The surface this binder covers is mostly helical, a patch where lysines and an arginine surround tyrosines and leucines, with a short loop at one edge. It belongs to a core-binding (CB) domain-containing protein from Lachnospiraceae, and the binder is an antibody Fv.

Target sequence: MNEHLSAFVGYLTDKEKSKSTIESYTRYVKKFLKYVDGNEITKELVMQYRELLERKGSAYSTINLILISINCYFLILEFDLKITD

Starting design: VH: EVQLQESGPSLVKPSQTLSLTCSVTGDSVTSQKWSWIRKFPGNKLEYMGYIRKSGSTYYHPSLKSRISITRDTSKNQHYLQLSSVTTEDTATYYCANGSLAYWGEGTLVTVSA VL: DIVLTQSPATLSVTPGDSVSLSCRASQSVDIFLHWYQQKSHESPRLLIKYITTLESGIPSRFSGSGSGTDFTLSINSVETEDFGMYFCQQSDEDPSTFGGGTKLEIK

The two are predicted to dock like this:
Amino acid sequence: MNEHLSAFVGYLTDKEKSKSTIESYTRYVKKFLKYVDGNEITKELVMQYRELLERKGSAYSTINLILISINCYFLILEFDLKITD
Amino acid sequence: EVQLQESGPSLVKPSQTLSLTCSVTGDSVTSQKWSWIRKFPGNKLEYMGYIRKSGSTYYHPSLKSRISITRDTSKNQHYLQLSSVTTEDTATYYCANGSLAYWGEGTLVTVSA
Amino acid sequence: DIVLTQSPATLSVTPGDSVSLSCRASQSVDIFLHWYQQKSHESPRLLIKYITTLESGIPSRFSGSGSGTDFTLSINSVETEDFGMYFCQQSDEDPSTFGGGTKLEIK
């Protein structure tokens, strides 16, 4: 299990998010990390991922939730890694 | 450019262990995920498993008790071992990178008494 | 395991025809659907990744579309080098799985 993903779930639990919200945000981040496939996470990679979601027909509201989930996960990692983007 | 080449025996007897080597050139064996795929007679493809950059592995559940994927960084190779083979393991075996963008040439392995 | 069902099993066409190959998943695979070509005595060749993204070096006559569970590989104006097997593959859930293939052959 990804240690960072476990920390993300802990963060959401501490913020008192509903079980449904935690499951959705965790699923969104897992899908993004699968797309990343161990490559460096850059703004370009995130924009490419967003474009793919648009092309498959995801609603803008869903894409926004996915990006929010990714940003939240990224902020937790920045506490450990100092990501400047 | 990444190149992959499988090597190993083409004939293996039932109950023996099938051992294959994948030689990697143009990249380090520790730089990405490496996969094994096989193609059965009749054009059925099966994703067998992979080894991550970390050295941890994933194995197809139906093969989990019989499969081992390892690597040797000094030789820039990764390996497939499949124990207790039967004639149903007769297939062409491919190594590939994690995204399946680069494939070896494949090697036919026949399991026959 | 996610089952990918490809249809038709065989397509017989004349060079210059345009064709569509179908891949249907037993459950949603999100964007994680990829297409491969395999000619006789060759290794599989990645054509399209993530439903629509053409791999570098692949001719623009190939395109992919679809979403959810229904996906299509299209070849505009088939050329003689395009004959062979075509497979879809999902990488959404482990174990990753392949479709049974569509054989594209000369009429």
């Amino acid at each position: 299990m990804n240690e960072h993903l476990s920390a993300f779930v802990g963060y959401l639990t501490d913020k008192e998010k509903s079980k449904s919200t935690i499951e959705s945000y965790t699923r969104y981040v897992k899908k993004f990390l699968k797309y990343v496939d161990g490559n460096e996470i850059t703004k370009e990679l995130v924009m490419q991922y967003r474009e793919l979601l648009e092309r498959k027909g995801s609603a803008y509201s869903t894409i926004n939730l996915i990006l929010i989930s990714i940003n939240c996960y990224f902020l937790i990692l920045e506490f450990d890694l100092k990501i400047t983007d | 450019e990444v190149q992959l080449q499988e090597s190993g025996p083409s004939l293996v007897k039932p109950s023996q262990t099938l051992s294959l080597t994948c030689s990697v050139t143009g990249d380090s064996v520790t730089s990405q995920k490496w996969s094994w795929i096989r193609k059965f007679p009749g054009n059925k493809l099966e994703y067998m498993g992979y080894i991550r950059k970390s050295g941890s592995t994933y194995y197809h559940p139906s093969l989990k008790s019989r499969i081992s994927i390892t690597r040797d960084t000094s030789k820039n190779q990764h390996y497939l071992q499949l124990s207790s083979v039967t004639t149903e393991d007769t297939a062409t075996y491919y190594c590939a990178n994690g995204s399946l963008a680069y494939w070896g040439e494949g090697t036919l392995v026949t399991v026959s008494a | 395991d996610i089952v990918l069902t490809q249809s038709p099993a065989t397509l017989s066409v004349t060079p210059g025809d345009s064709v569509s190959l179908s891949c249907r998943a037993s459950q949603s695979v999100d964007i994680f659907l990829h297409w491969y070509q395999q000619k006789s005595h060759e290794s599989p060749r990645l054509l399209i990744k993530y439903i629509t993204t053409l791999e570098s070096g692949i001719p623009s006559r190939f395109s992919g579309s679809g979403s959810g569970t229904d996906f299509t590989l299209s070849i505009n104006s088939v050329e003689t080098e395009d004959f062979g097997m075509y497979f879809c593959q999902q990488s959404d859930e482990d174990p990753s799985t392949f479709g049974g293939g569509t054989k594209l052959e000369i009429k």

Binder residues carry HC or LC for the heavy or light chain, numbered sequentially along each, and residues without a prefix belong to the target. Nothing here comes from an assay: structures and effects on binding are all computed.

At the start, LC I31, LC F32 and LC Y50 lie against the tyrosines and L52. Around them, LC D30 pairs with K56, LC D92 with K31 and HC K33 with D37, while LC T52 and LC T53 hydrogen-bond to R55. Each mutant is compared with its parent, the best design so far.

LC I51M with LC S91A is predicted to be favorable for binding. In CDR-L2, the isoleucine makes no steady target contact, whereas the longer, flexible methionine rests against K56. LC residue 91, in CDR-L3, only grazes K34 either way. The new contact is the likelier explanation, though the edits arrive together. This mutant becomes the parent.

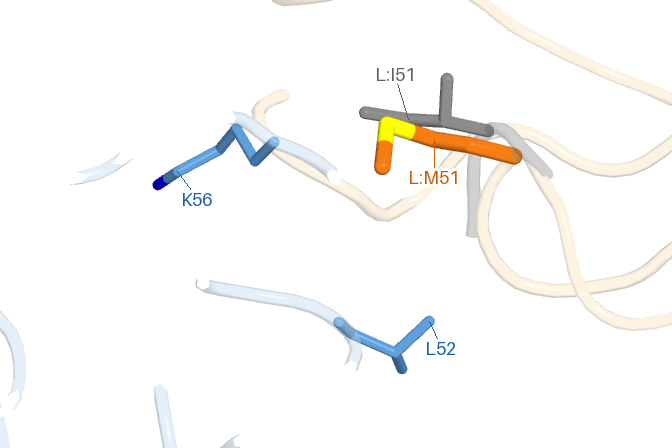
LC I51M near L52 and K56, with the old side chain in gray, the new one in orange and target residues in blue. Each close-up shows one of several predicted models, with close polar atoms joined by dashes; only those that persist from model to model count as bonds in the text.

The binder bearing LC D30N and LC Y50E is predicted to stick far worse than the parent, and it cannot be placed reliably on the target. In the parent, LC D30 in CDR-L1 forms salt bridges with K31 and K56, and LC Y50 in CDR-L2 covers Y35 and L52. Removing a paired charge and putting a new one against nonpolar surface could each be costly.

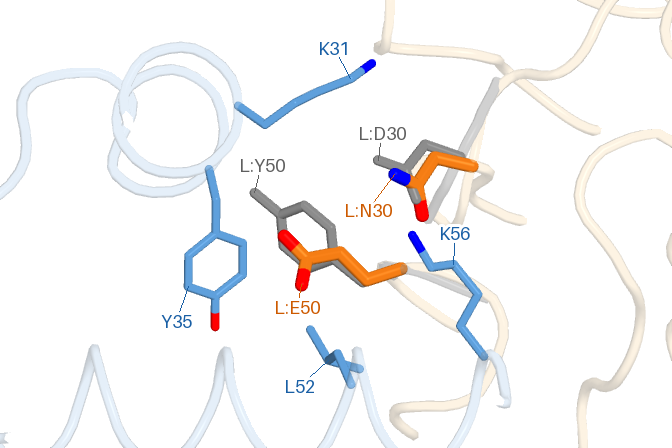
LC D30N and LC Y50E, overlaid on the parent's pose, with K31, Y35, L52 and K56.

Next come LC I31F and LC T53V, with a predicted loss of affinity. The phenylalanine meets the same Y49, L52 and K56 as the isoleucine, and the valine, like the threonine, just brushes L52 and R55. Nearby, however, LC T52 loses its hydrogen bond and packing with R55, perhaps because the bulkier ring changes how the loops sit.

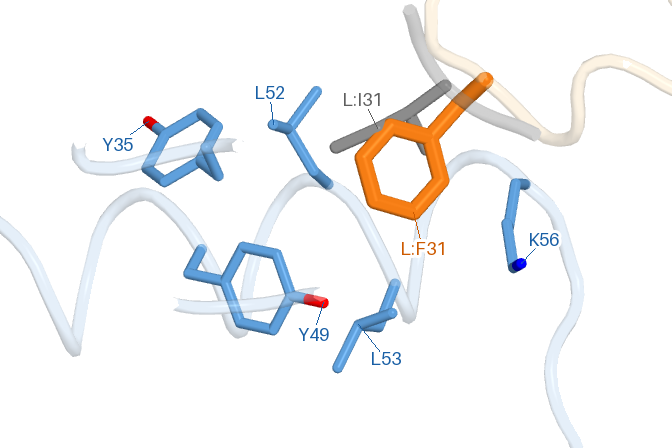
LC I31F with Y35, Y49, L52, L53 and K56.

HC K33A with LC T53S is predicted to be roughly neutral. The alanine gives up the CDR-H1 salt bridge to D37, and the serine keeps only a light touch on L52. Neither original side chain seems essential, and the parent stays.

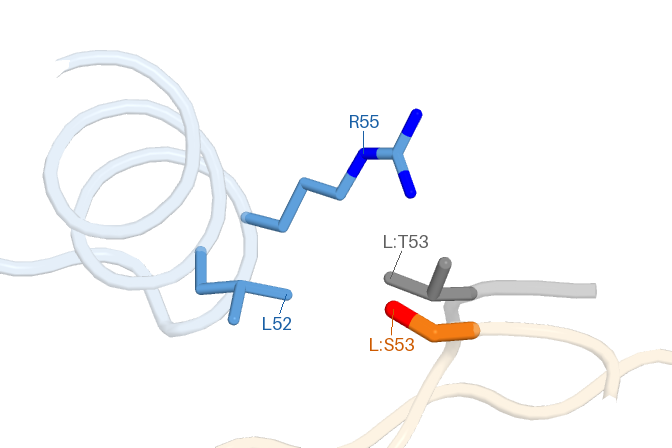
LC T53S beside L52 and R55.

With LC F32Y and LC A91D, the binder is expected to hold far more weakly, and no dependable pose emerges. The parent's LC F32 nestles among K31, K34 and Y35, where an added hydroxyl may not fit. An aspartate near K34 sounds attractive, but the alanine it replaces hardly reaches that lysine, so the charge may go unpaired.

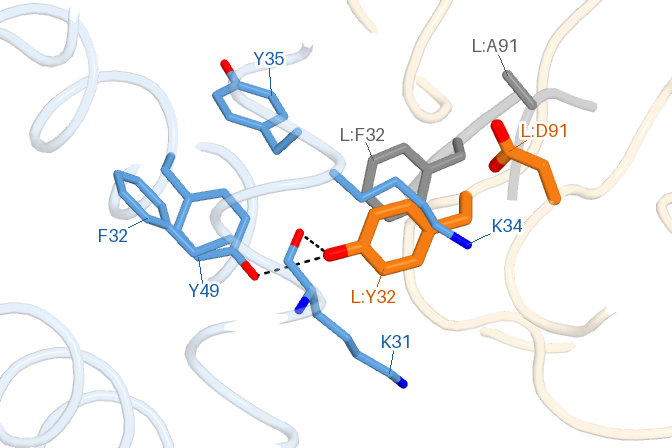
LC F32Y and LC A91D with the target's K31, F32, K34, Y35 and Y49.

For LC D30G and LC D92G, the prediction is a large loss of affinity, with no trustworthy placement. The parent's two aspartates pair with K31, K34 and K56, and LC D92 also makes a backbone hydrogen bond with K34. Glycines erase all those salt bridges and probably loosen both loops.

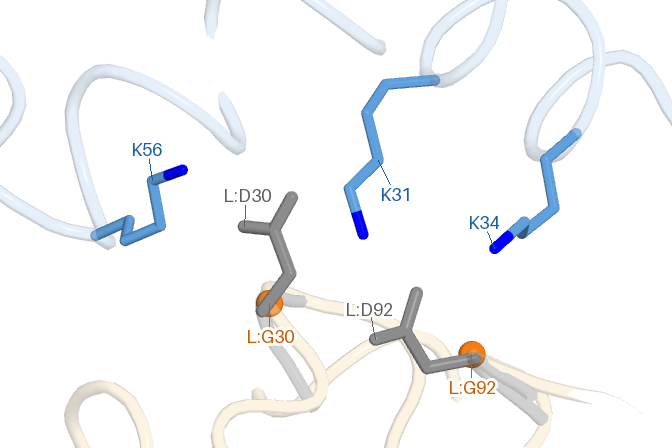
LC D30G and LC D92G, overlaid on the parent's pose, with K31, K34 and K56.

LC I31F with LC D92E is computed to be strongly unfavorable. The phenylalanine adds a contact with K31, while the glutamate keeps both links to K34 but loses the salt bridge to K31. The pose shifts, and LC F32 comes off Y35. Two larger side chains appear to disturb the fit despite keeping their chemical character.

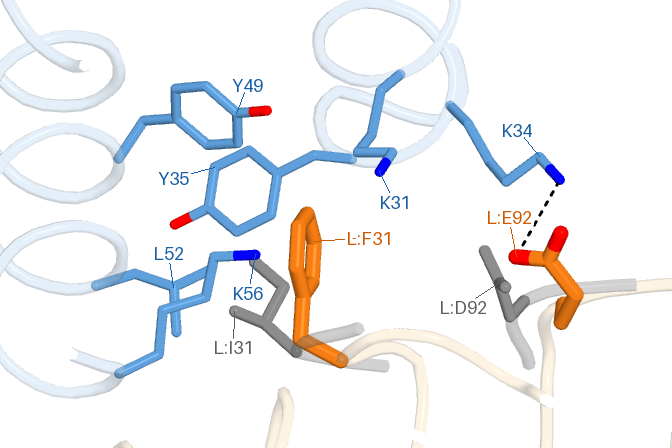
LC I31F and LC D92E with K31, K34, Y35, Y49, L52 and K56.

A binder carrying HC S56D and LC M51I is predicted to bind far less well than the parent. HC residue 56, in CDR-H2, has no lasting target contact in either form, while returning to isoleucine removes the packing on K56. That supports a role for the methionine, although an indirect cost of the aspartate remains possible.

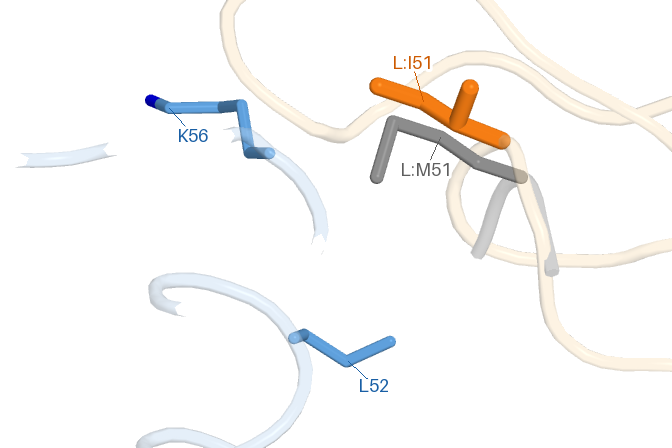
LC M51I near L52 and K56.

LC T52S and LC A91S together bring a predicted gain of affinity. LC S52 keeps the hydrogen bond to R55 without the threonine's packing, and LC residue 91, back to its starting serine, still just skims K34. Elsewhere, LC I31 gains Y35 and LC M51 gains L52, while LC Y50 leaves L52 and HC K33 loses its bridge to D37. Shedding a methyl group may let the light chain settle more snugly. This is the new parent.

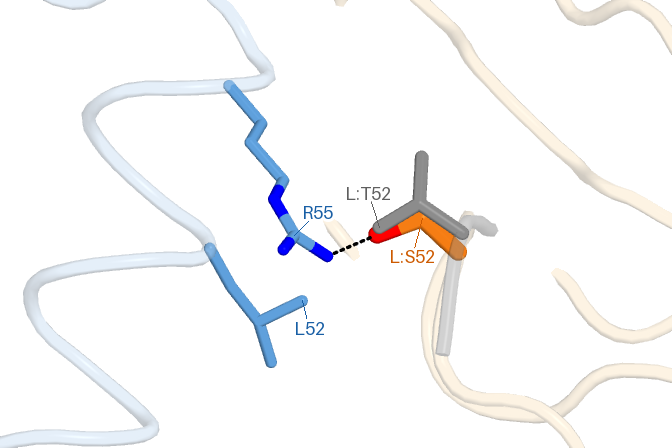
LC T52S beside L52 and R55.

LC I31P with LC S52G is predicted to be very unfavorable. The proline keeps L52 and K56 but loses both Y35 and Y49, and the glycine has no hydroxyl to offer R55. LC M51 also slips off L52 and R55, and LC D30 trades its K31 salt bridge for a backbone hydrogen bond. HC K33 regains D37 and LC Y50 regains L52, apparently poor compensation.

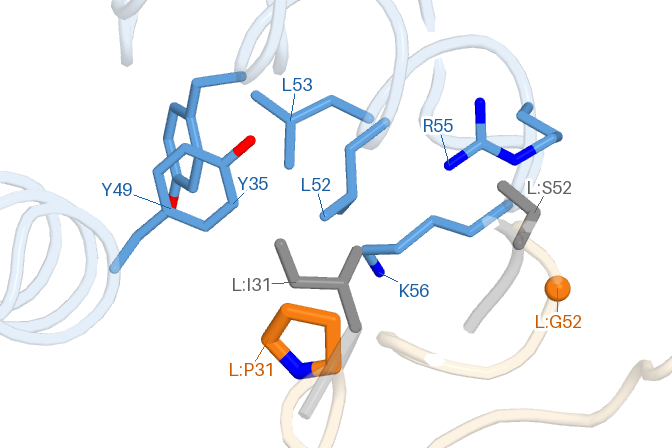
LC I31P and LC S52G with Y35, Y49, L52, L53, R55 and K56.

The mutant with LC D30N and LC F32D is expected to stick far worse, and its position on the target is uncertain. CDR-L1 keeps its net charge, but the acid moves from between K31 and K56 to the site where a ring lay against K31, K34 and Y35. Charge alone seems no substitute for placement and packing.

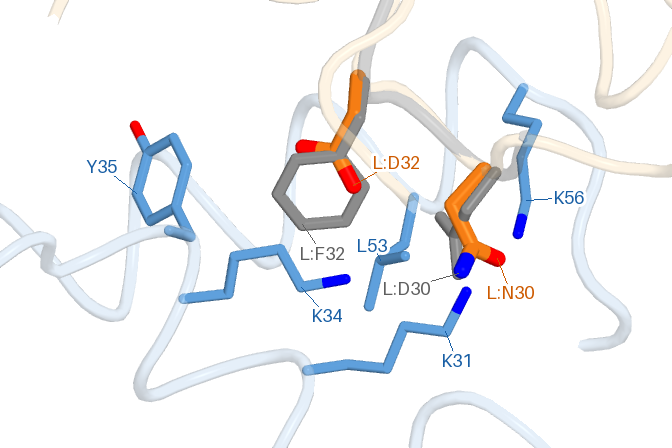
LC D30N and LC F32D, overlaid on the parent's pose, with K31, K34, Y35, L53 and K56.

For LC S91Q and LC D92Q, the computed outcome is a steep drop in affinity, without a credible pose. Glutamine can hydrogen-bond, but it cannot replace the salt bridges from LC D92 to K31 and K34. It may also be too bulky in place of LC S91, which scarcely meets K34.

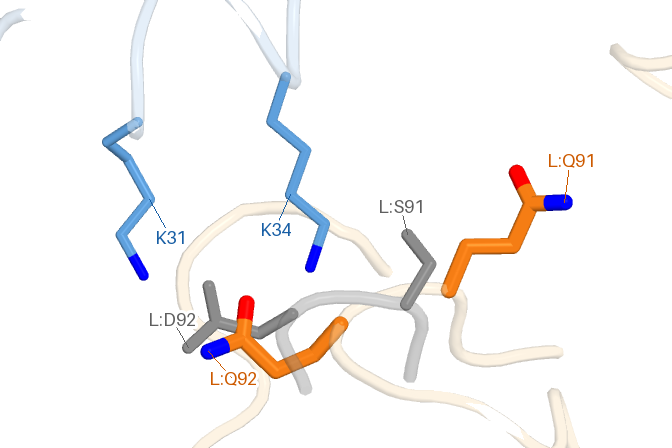
LC S91Q and LC D92Q near K31 and K34.

LC Y50L with LC D92E is modelled as highly unfavorable. The leucine still lies against Y35, though without an aromatic face. The glutamate keeps the K31 salt bridge and the backbone hydrogen bond, but no longer pairs with the charge of K34. In both mutants that carry it, glutamate bridges only one lysine, suggesting that aspartate's shorter reach suits this spot.

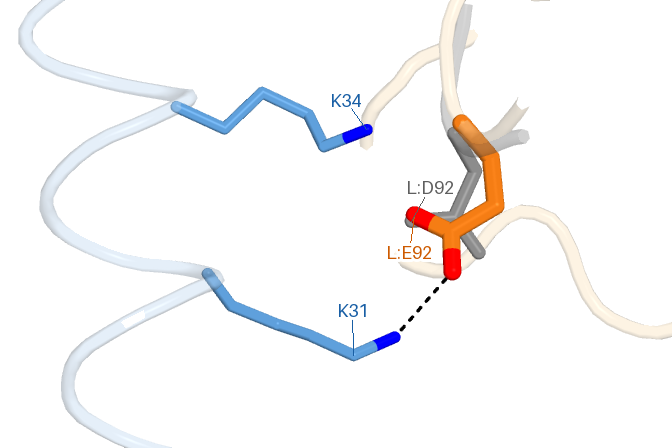
LC D92E with K31 and K34.

The binder bearing LC I31Y and LC S52P is predicted to hold far worse than the parent, with no settled pose. Tyrosine may crowd the space that LC I31 fills among Y35, Y49, L52 and K56. Proline removes the hydroxyl that bonds to R55 and could distort CDR-L2.

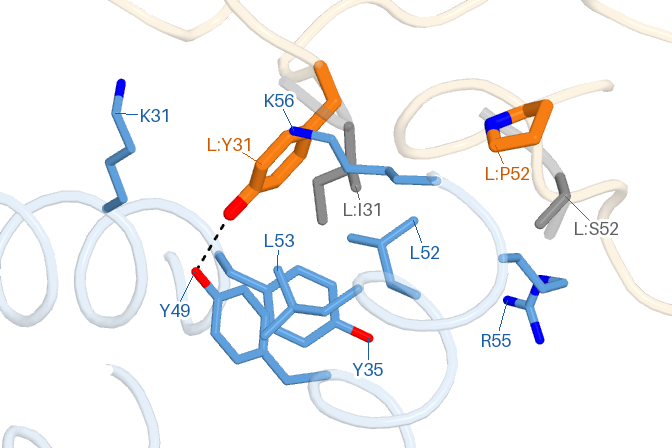
LC I31Y and LC S52P with K31, Y35, Y49, L52, L53, R55 and K56.

With LC D30E and LC F32G, the forecast is a large loss of affinity, again with no reliable placement. Glutamate preserves the charge that pairs with K31 and K56 but extends it further out, while glycine removes the whole ring from K31, K34 and Y35. The missing ring looks the greater disruption, but the two effects cannot be separated.

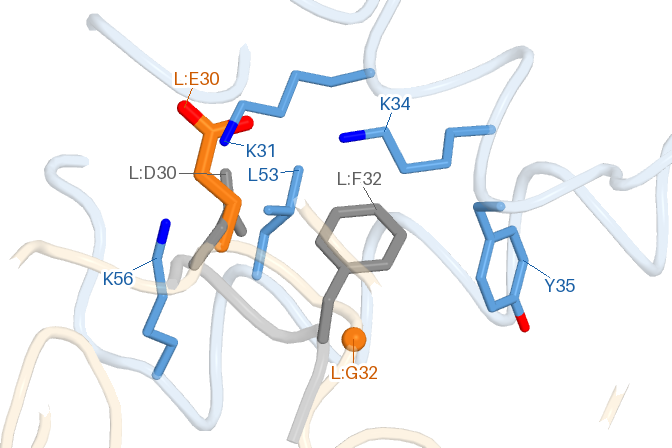
LC D30E and LC F32G, overlaid on the parent's pose, with K31, K34, Y35, L53 and K56.

The best design overall differs from the start only by LC I51M and LC T52S. It is predicted to bind far better than the starting design, and its modelled interface carries moderate confidence.

Final design: VH: EVQLQESGPSLVKPSQTLSLTCSVTGDSVTSQKWSWIRKFPGNKLEYMGYIRKSGSTYYHPSLKSRISITRDTSKNQHYLQLSSVTTEDTATYYCANGSLAYWGEGTLVTVSA VL: DIVLTQSPATLSVTPGDSVSLSCRASQSVDIFLHWYQQKSHESPRLLIKYMSTLESGIPSRFSGSGSGTDFTLSINSVETEDFGMYFCQQSDEDPSTFGGGTKLEIK

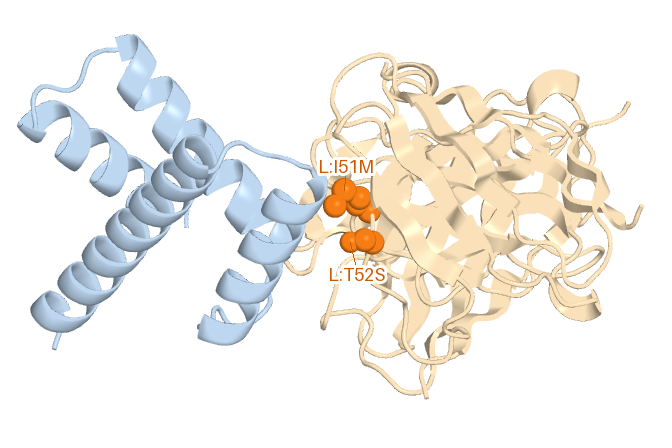
The whole final complex, with the target in pale blue, the binder in pale orange and side chains that differ from the start as orange spheres.

For this target, the predictions favor a light-chain interface with a nonpolar center and precisely placed acids. Since every mutant carries two edits, the preferences at single positions are inferences. The center wants isoleucine at LC 31 against Y35, Y49, L52 and K56, phenylalanine at LC 32 against K31, K34 and Y35, and tyrosine at LC 50 on Y35. Aspartates at LC 30 and LC 92 each bridge two of the surrounding lysines. Methionine at LC 51 reaches across L52, R55 and K56, and serine at LC 52 gives R55 a compact hydrogen-bond partner.

The salt bridge from HC K33 appears dispensable, and LC 91 does well with serine or alanine. The predictions argue against neutralizing or lengthening either aspartate, enlarging LC 31 or LC 91, replacing the rings at LC 32 and LC 50, and putting glycine or proline at these contact positions.